# Substitutions in a minibinder against the nitrite reductase subunit NirD

A cysteine on a β-strand, its backbone available for pairing with a strand from another protein, marks the binding site on NirD, the small subunit of a nitrite reductase from Alteromonadaceae. The binder is a miniprotein of 65 residues. All structures and binding outcomes described here come from computational prediction, not from experiment.

Target sequence: MTTVSVIEKPAVALVDVCAVSDLIINSGVCALIDERQVAIFAIQTPSSEQKEATLSVYALSNWDPIGKANVMYRGLLGSMQQQPMICSPLYKQHYSLLTGQCFEDESVHLDVYECVIADDKVWISVA

Starting binder: MSNYSARLRKENGVYILTVQDGEYPLIARALARSKEKLKEWLKDFVDDEEDLQELEEFVEENEEN

Here is the predicted structure of the unmutated complex.
């Protein structure tokens, strides 16, 4: 698939949310964007054969649909099924940071938002 | 009543509120472009009405550190 196929993704408004330095390494913060709470996780992972660690950021809904509370930013980060994941602090369900899929319940997922780092800032689309 | 420690700063139009429970090493951080949104977040974070009111007053009355 080439970039010519971008018709399905019309103008996506990325919002300048914060500086990268406002994130908590290997933890989450809660960004209030429009009418949404967005959990932003910063995971410092070693790059292959490089001296410097790399920072990966993920943005997901802060609403835990199983716990019925805005708590995902406080969850425990880890890895499950070869994917980065977040464990809910309430009922210990695990969600993929890549897809939002709940590992324990196929009918449950978190919204995942586009999140990029540019100019030392975190940019997110909630649309 | 548990002792919350709170710090509010503003950088590049973004308020950064950090709240810590003095009893445990729990750090909660919220980012918003308005104090009103931070106070909405506090309502989801803090259950005790007296603690909530104290933190809301802190957010309303404080500026950058």

In the starting model, the binder's third strand pairs with the backbone of target Cys30 and Leu32. The binder's first helix lies against target Leu32, Gln37 and Tyr73, and Arg9 on its first strand forms a salt bridge with target Asp22. Each mutant is made from, and compared with, the best design so far.

## I16H and K37W

Binder Ile16, on the second strand, packs against target Asp22. Lys37, in the first helix, rests on target Leu32 and hydrogen-bonds to the Asp34 backbone. Predicted binding is greatly diminished in this mutant. His16 gains a hydrogen bond to Asp22, and Trp37 contacts target Cys30, Leu32 and Gln37, but the Asp34 bond disappears and binder Trp41 leaves Leu32. The new indole may crowd its neighbour, although neither substitution is isolated.

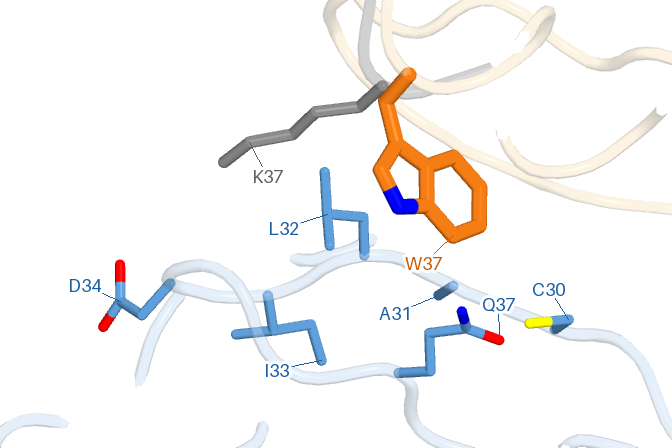
K37W near target Cys30, Leu32, Asp34 and Gln37, with the old side chain gray, the new one orange and target residues blue. Dashes in these pictures mark polar contacts in a single prediction; the text follows the consensus of the predictions, so the two can differ.

## L31R and D44L

Binder Leu31, on the pairing strand, covers target Cys18, Val29 and Ala31, while helical Asp44 hydrogen-bonds to target Gln37 and Asn70. Modelled binding deteriorates sharply, and the binder cannot be placed reliably. A charge on a nonpolar patch and the loss of a hydrogen-bond acceptor are both plausible causes.

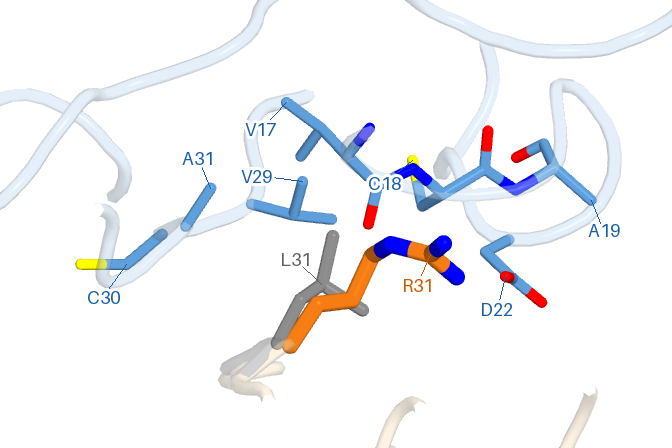
L31R, laid onto the earlier pose, beside target Cys18, Val29 and Ala31.

## A28L and R29Q

On the third strand, binder Ala28 touches target Tyr73. Arg29 packs on target Ile24 and Val29, bonds to the Asp22 backbone and pairs with Cys30. The predicted effect on binding is strongly negative, leaving the pose uncertain. Glutamine may lack arginine's reach, but Leu28 could also contribute.

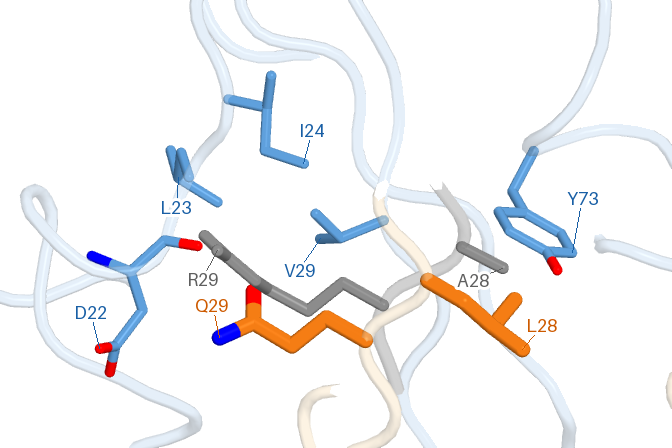
R29Q and A28L with target Asp22, Ile24, Val29 and Tyr73.

## R33K

Binder Arg33, in a loop, hydrogen-bonds to the backbone of target Asp16. With lysine here, binding probably weakens. Lys33 only grazes Asp16 despite keeping the charge, which suggests that the guanidinium group's reach and geometry matter.

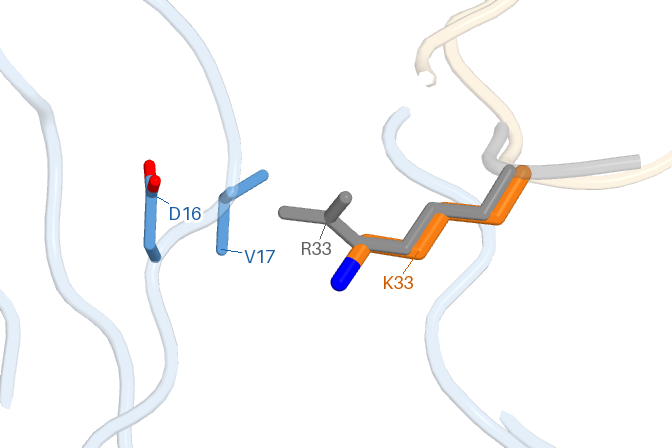
R33K next to target Asp16 and Val17.

## L31K and D44N

These substitutions replace binder Leu31, over target Cys18, Val29 and Ala31, and Asp44, the partner of target Gln37 and Asn70. The computed verdict is severely detrimental, with no dependable binding mode. Asparagine can still hydrogen-bond, so the charged lysine is the likelier cause, though the pair leaves this unsettled.

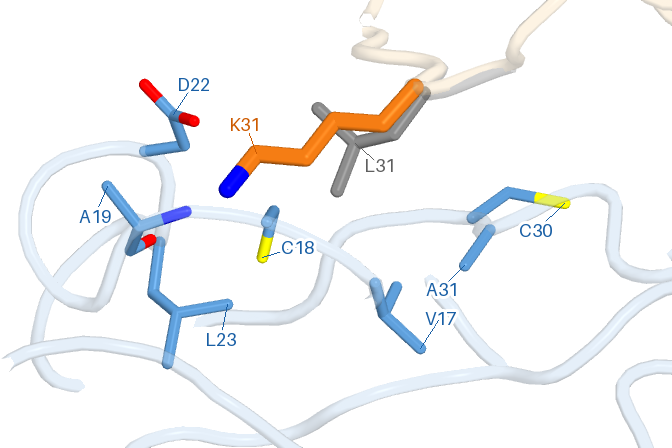
L31K, superimposed on the earlier pose, near target Cys18, Asp22 and Ala31.

## R29L

Binder Arg29 spans target Ile24 and Val29 and bonds to the Asp22 backbone. The leucine mutant is expected to bind far less avidly than the best design so far, and it finds no convincing pose. Leucine offers nonpolar surface but no side-chain hydrogen bond, so packing alone appears insufficient.

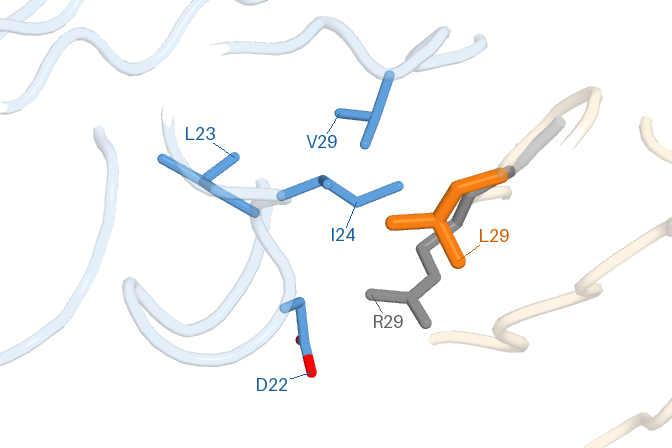
R29L, placed in the earlier pose, with target Asp22, Ile24 and Val29.

## L31R and D44A

Arginine again replaces binder Leu31 on the target's nonpolar patch, while alanine replaces the Asp44 that reaches target Gln37 and Asn70. Predicted binding is much diminished, and the complex is poorly defined. Lost packing, lost hydrogen bonds or both could be responsible.

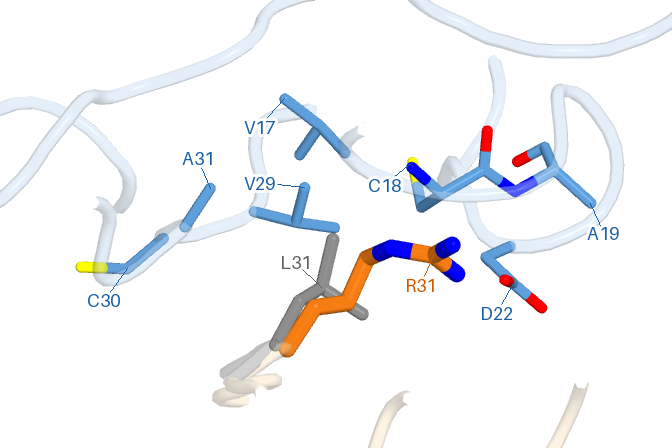
L31R, overlaid on the earlier pose, among target Cys18, Val29 and Ala31.

## L31R

Here only binder Leu31, the contact for target Cys18, Val29 and Ala31, changes. Modelled binding falls far below that of the best design so far, again without a reliable pose. Arg31 is therefore sufficient for the loss, probably because burying its charge is costly. The preceding double mutants consequently say little about binder position 44.

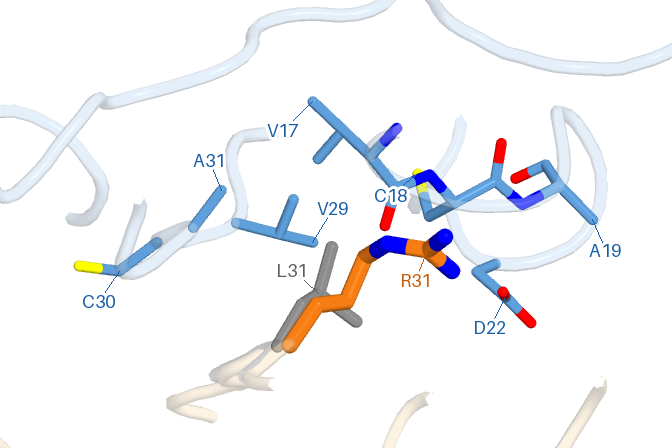
L31R in the frame of the earlier pose, facing target Cys18, Val29 and Ala31.

## R9H and W41I

Binder Arg9 forms the salt bridge with target Asp22, and helical Trp41 packs on target Cys30, Leu32 and Tyr73. The effect on predicted binding is large and negative, and the binder's placement becomes unclear. Histidine is shorter than arginine and mostly neutral, and isoleucine covers less surface than tryptophan. Either could matter.

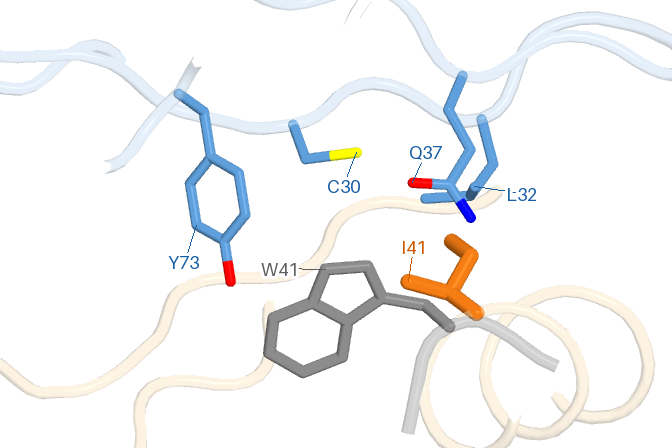
W41I, laid onto the earlier pose, near target Cys30, Leu32, Gln37 and Tyr73.

## R29I and R33M

Binder Arg29 and Arg33 bond to the backbones of target Asp22 and Asp16, respectively. Binding probably deteriorates severely in this mutant, which yields no trustworthy pose. Neither new side chain can donate a hydrogen bond, consistent with the predicted losses for R29L and R33K.

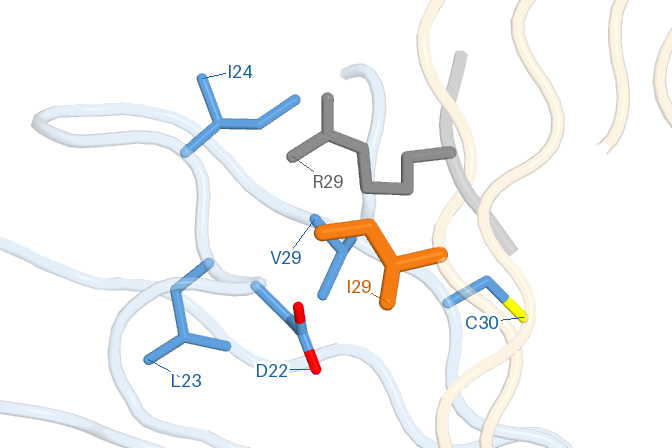
R29I, set in the earlier pose, beside target Asp22, Ile24 and Val29.

## A30M and W41L

Binder Ala30, on the third strand, skims target Cys30 and Leu32, while Trp41 covers both and Tyr73. The computed verdict is inconsequential, and the pair is not retained. Leu41 packs on target Leu32 and Gln37, and Met30 brushes Cys30 and Tyr73. Binder Ala32 loses its contact with Leu32, and Lys37 its bond to target Asp34. Tryptophan thus seems dispensable, at least alongside Met30.

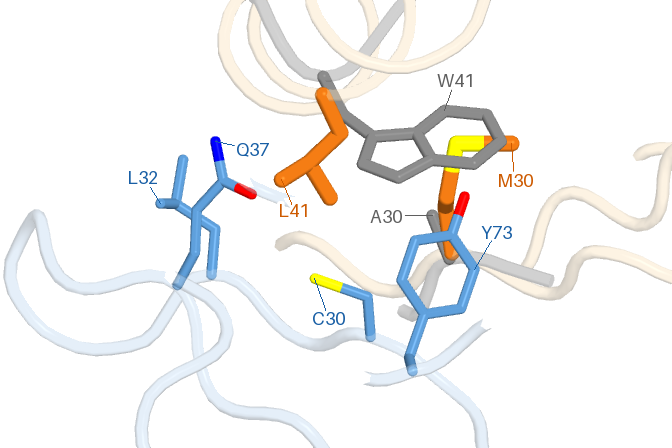
W41L and A30M with target Cys30, Leu32, Gln37 and Tyr73.

## A28K and L31F

Binder Ala28 touches target Tyr73, and Leu31 sits on target Cys18, Val29 and Ala31. This mutant should bind more avidly, by prediction, and it becomes the best design so far. Lys28 lies along target Tyr73 and Arg74. Phe31 preserves the strand pairing and packs on Cys18, Val29 and Asp22. Binder Ala30 settles against target Cys30, while Ile16 leaves Asp22 and Asp44 loses its bond to target Asn70. Broader packing by both larger side chains may explain the gain, but their shares are unknown.

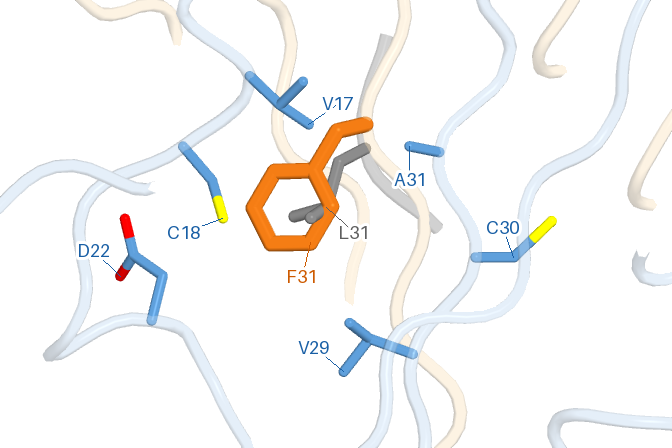
L31F against target Cys18, Asp22, Val29 and Ala31.

## D44V

Binder Asp44 now hydrogen-bonds only to target Gln37. With valine, predicted binding is greatly diminished and no clear pose emerges. Valine cannot accept that bond, and its β-branching may also disfavor the helix.

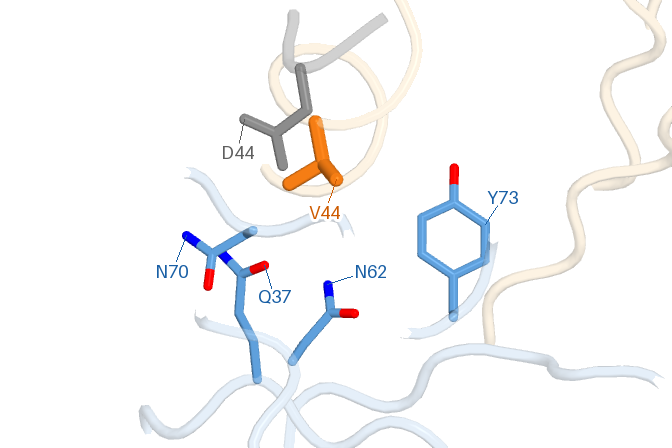
D44V near target Gln37, Asn70 and Tyr73.

## T18D

Binder Thr18, on the second strand, makes no persistent contact with the target. Modelled binding improves, and the substitution is carried forward with Lys28 and Phe31. Asp18 also stays clear of the target, while binder Ile27 and Ala30 lose their packing on target Ile24 and Cys30, respectively. The contacts do not explain the gain.

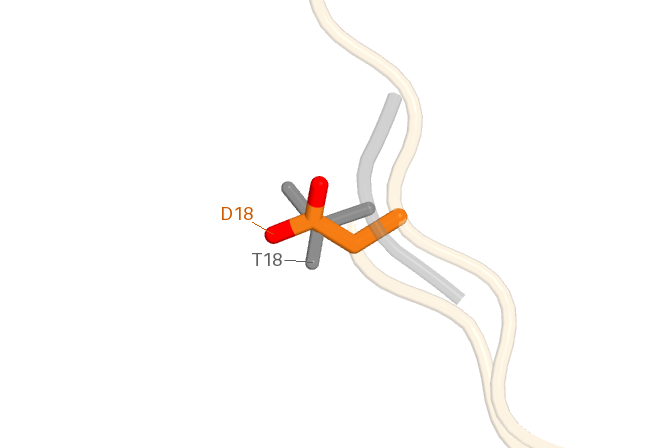
T18D, with no target residue near enough to be drawn.

## E36K and F45E

In the first helix, binder Glu36 has no lasting target contact and Phe45 grazes target Tyr73. The predicted effect is neutral, so neither substitution is kept. Lys36 remains off the interface. Glu45 packs on and hydrogen-bonds to Tyr73 and forms a salt bridge with target Arg74. Binder Trp41 and Asp44 regain target Cys30 and Asn70, respectively, but Trp41 loses a hydrogen bond to Tyr73. That loss and the cost of desolvating glutamate may offset the additions.

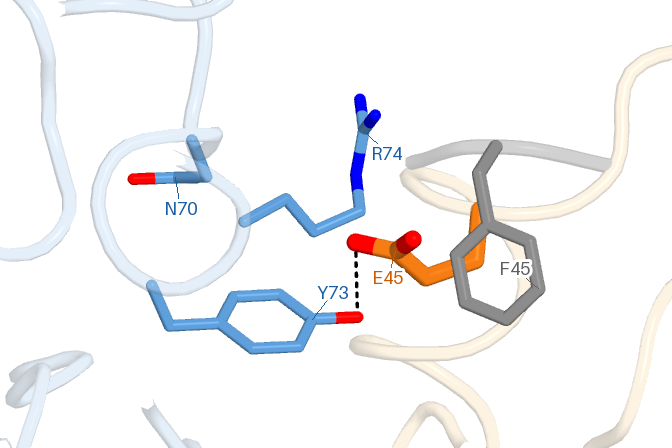
F45E beside target Asn70, Tyr73 and Arg74.

## D18F and K28A

Binder Asp18 lies off the interface, while Lys28 packs on target Tyr73 and Arg74, close to the latter's like charge. Binding probably deteriorates sharply, and the pose is no longer well defined. Alanine gives up lysine's reach, but the starting design docks with Ala28, so Phe18 may share the responsibility.

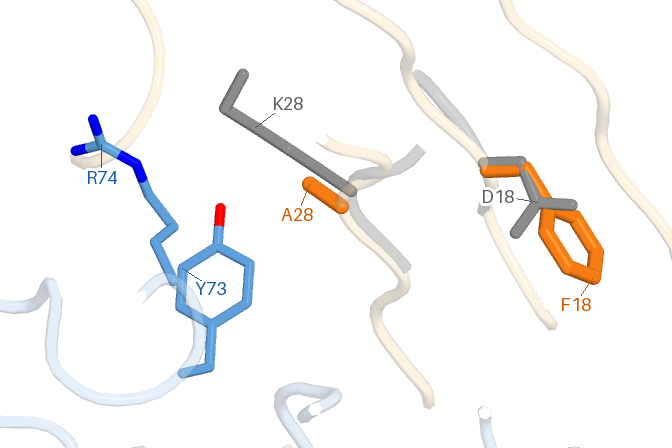
K28A and D18F, shown with target Tyr73 and Arg74.

## What the predictions favor at this site

The best design overall carries T18D, A28K and L31F. It has a confidently modelled interface and is predicted to bind far better than the start.

Final binder: MSNYSARLRKENGVYILDVQDGEYPLIKRAFARSKEKLKEWLKDFVDDEEDLQELEEFVEENEEN

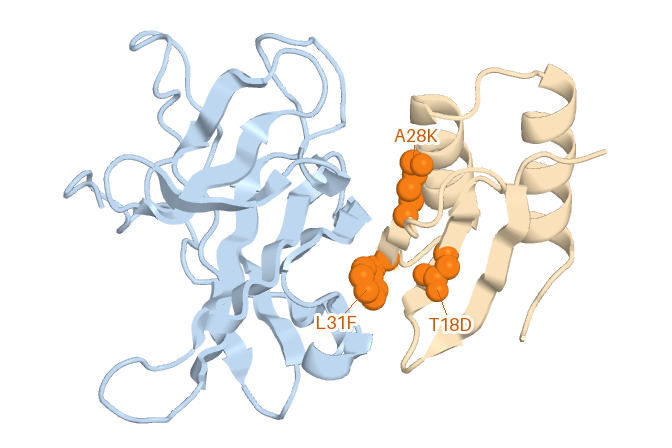
The final complex, with the target pale blue, the binder pale orange and the side chains that differ from the start as orange spheres.

The predictions favor a binder strand that pairs with target Cys30 and Leu32 through binder positions 29 and 31. Position 31 suits a hydrophobic side chain over target Cys18, Val29 and Ala31, with phenylalanine in the best design. Arginine is preferred at binder positions 29 and 33, reaching the backbones of target Asp22 and Asp16; in the final model, Arg33 also forms a salt bridge with Asp16.

On the binder's helix, Asp44 supplies a polar partner for target Gln37, and position 41 covers target Leu32 with tryptophan or, alongside Met30, leucine. Binder Arg9, Lys28 and Lys37 make useful-looking contacts but are never tested alone, and Asp18 is favored without touching the target. The changes to avoid are a positive charge at binder position 31, aliphatic replacements for Arg29, lysine at 33 and valine at 44.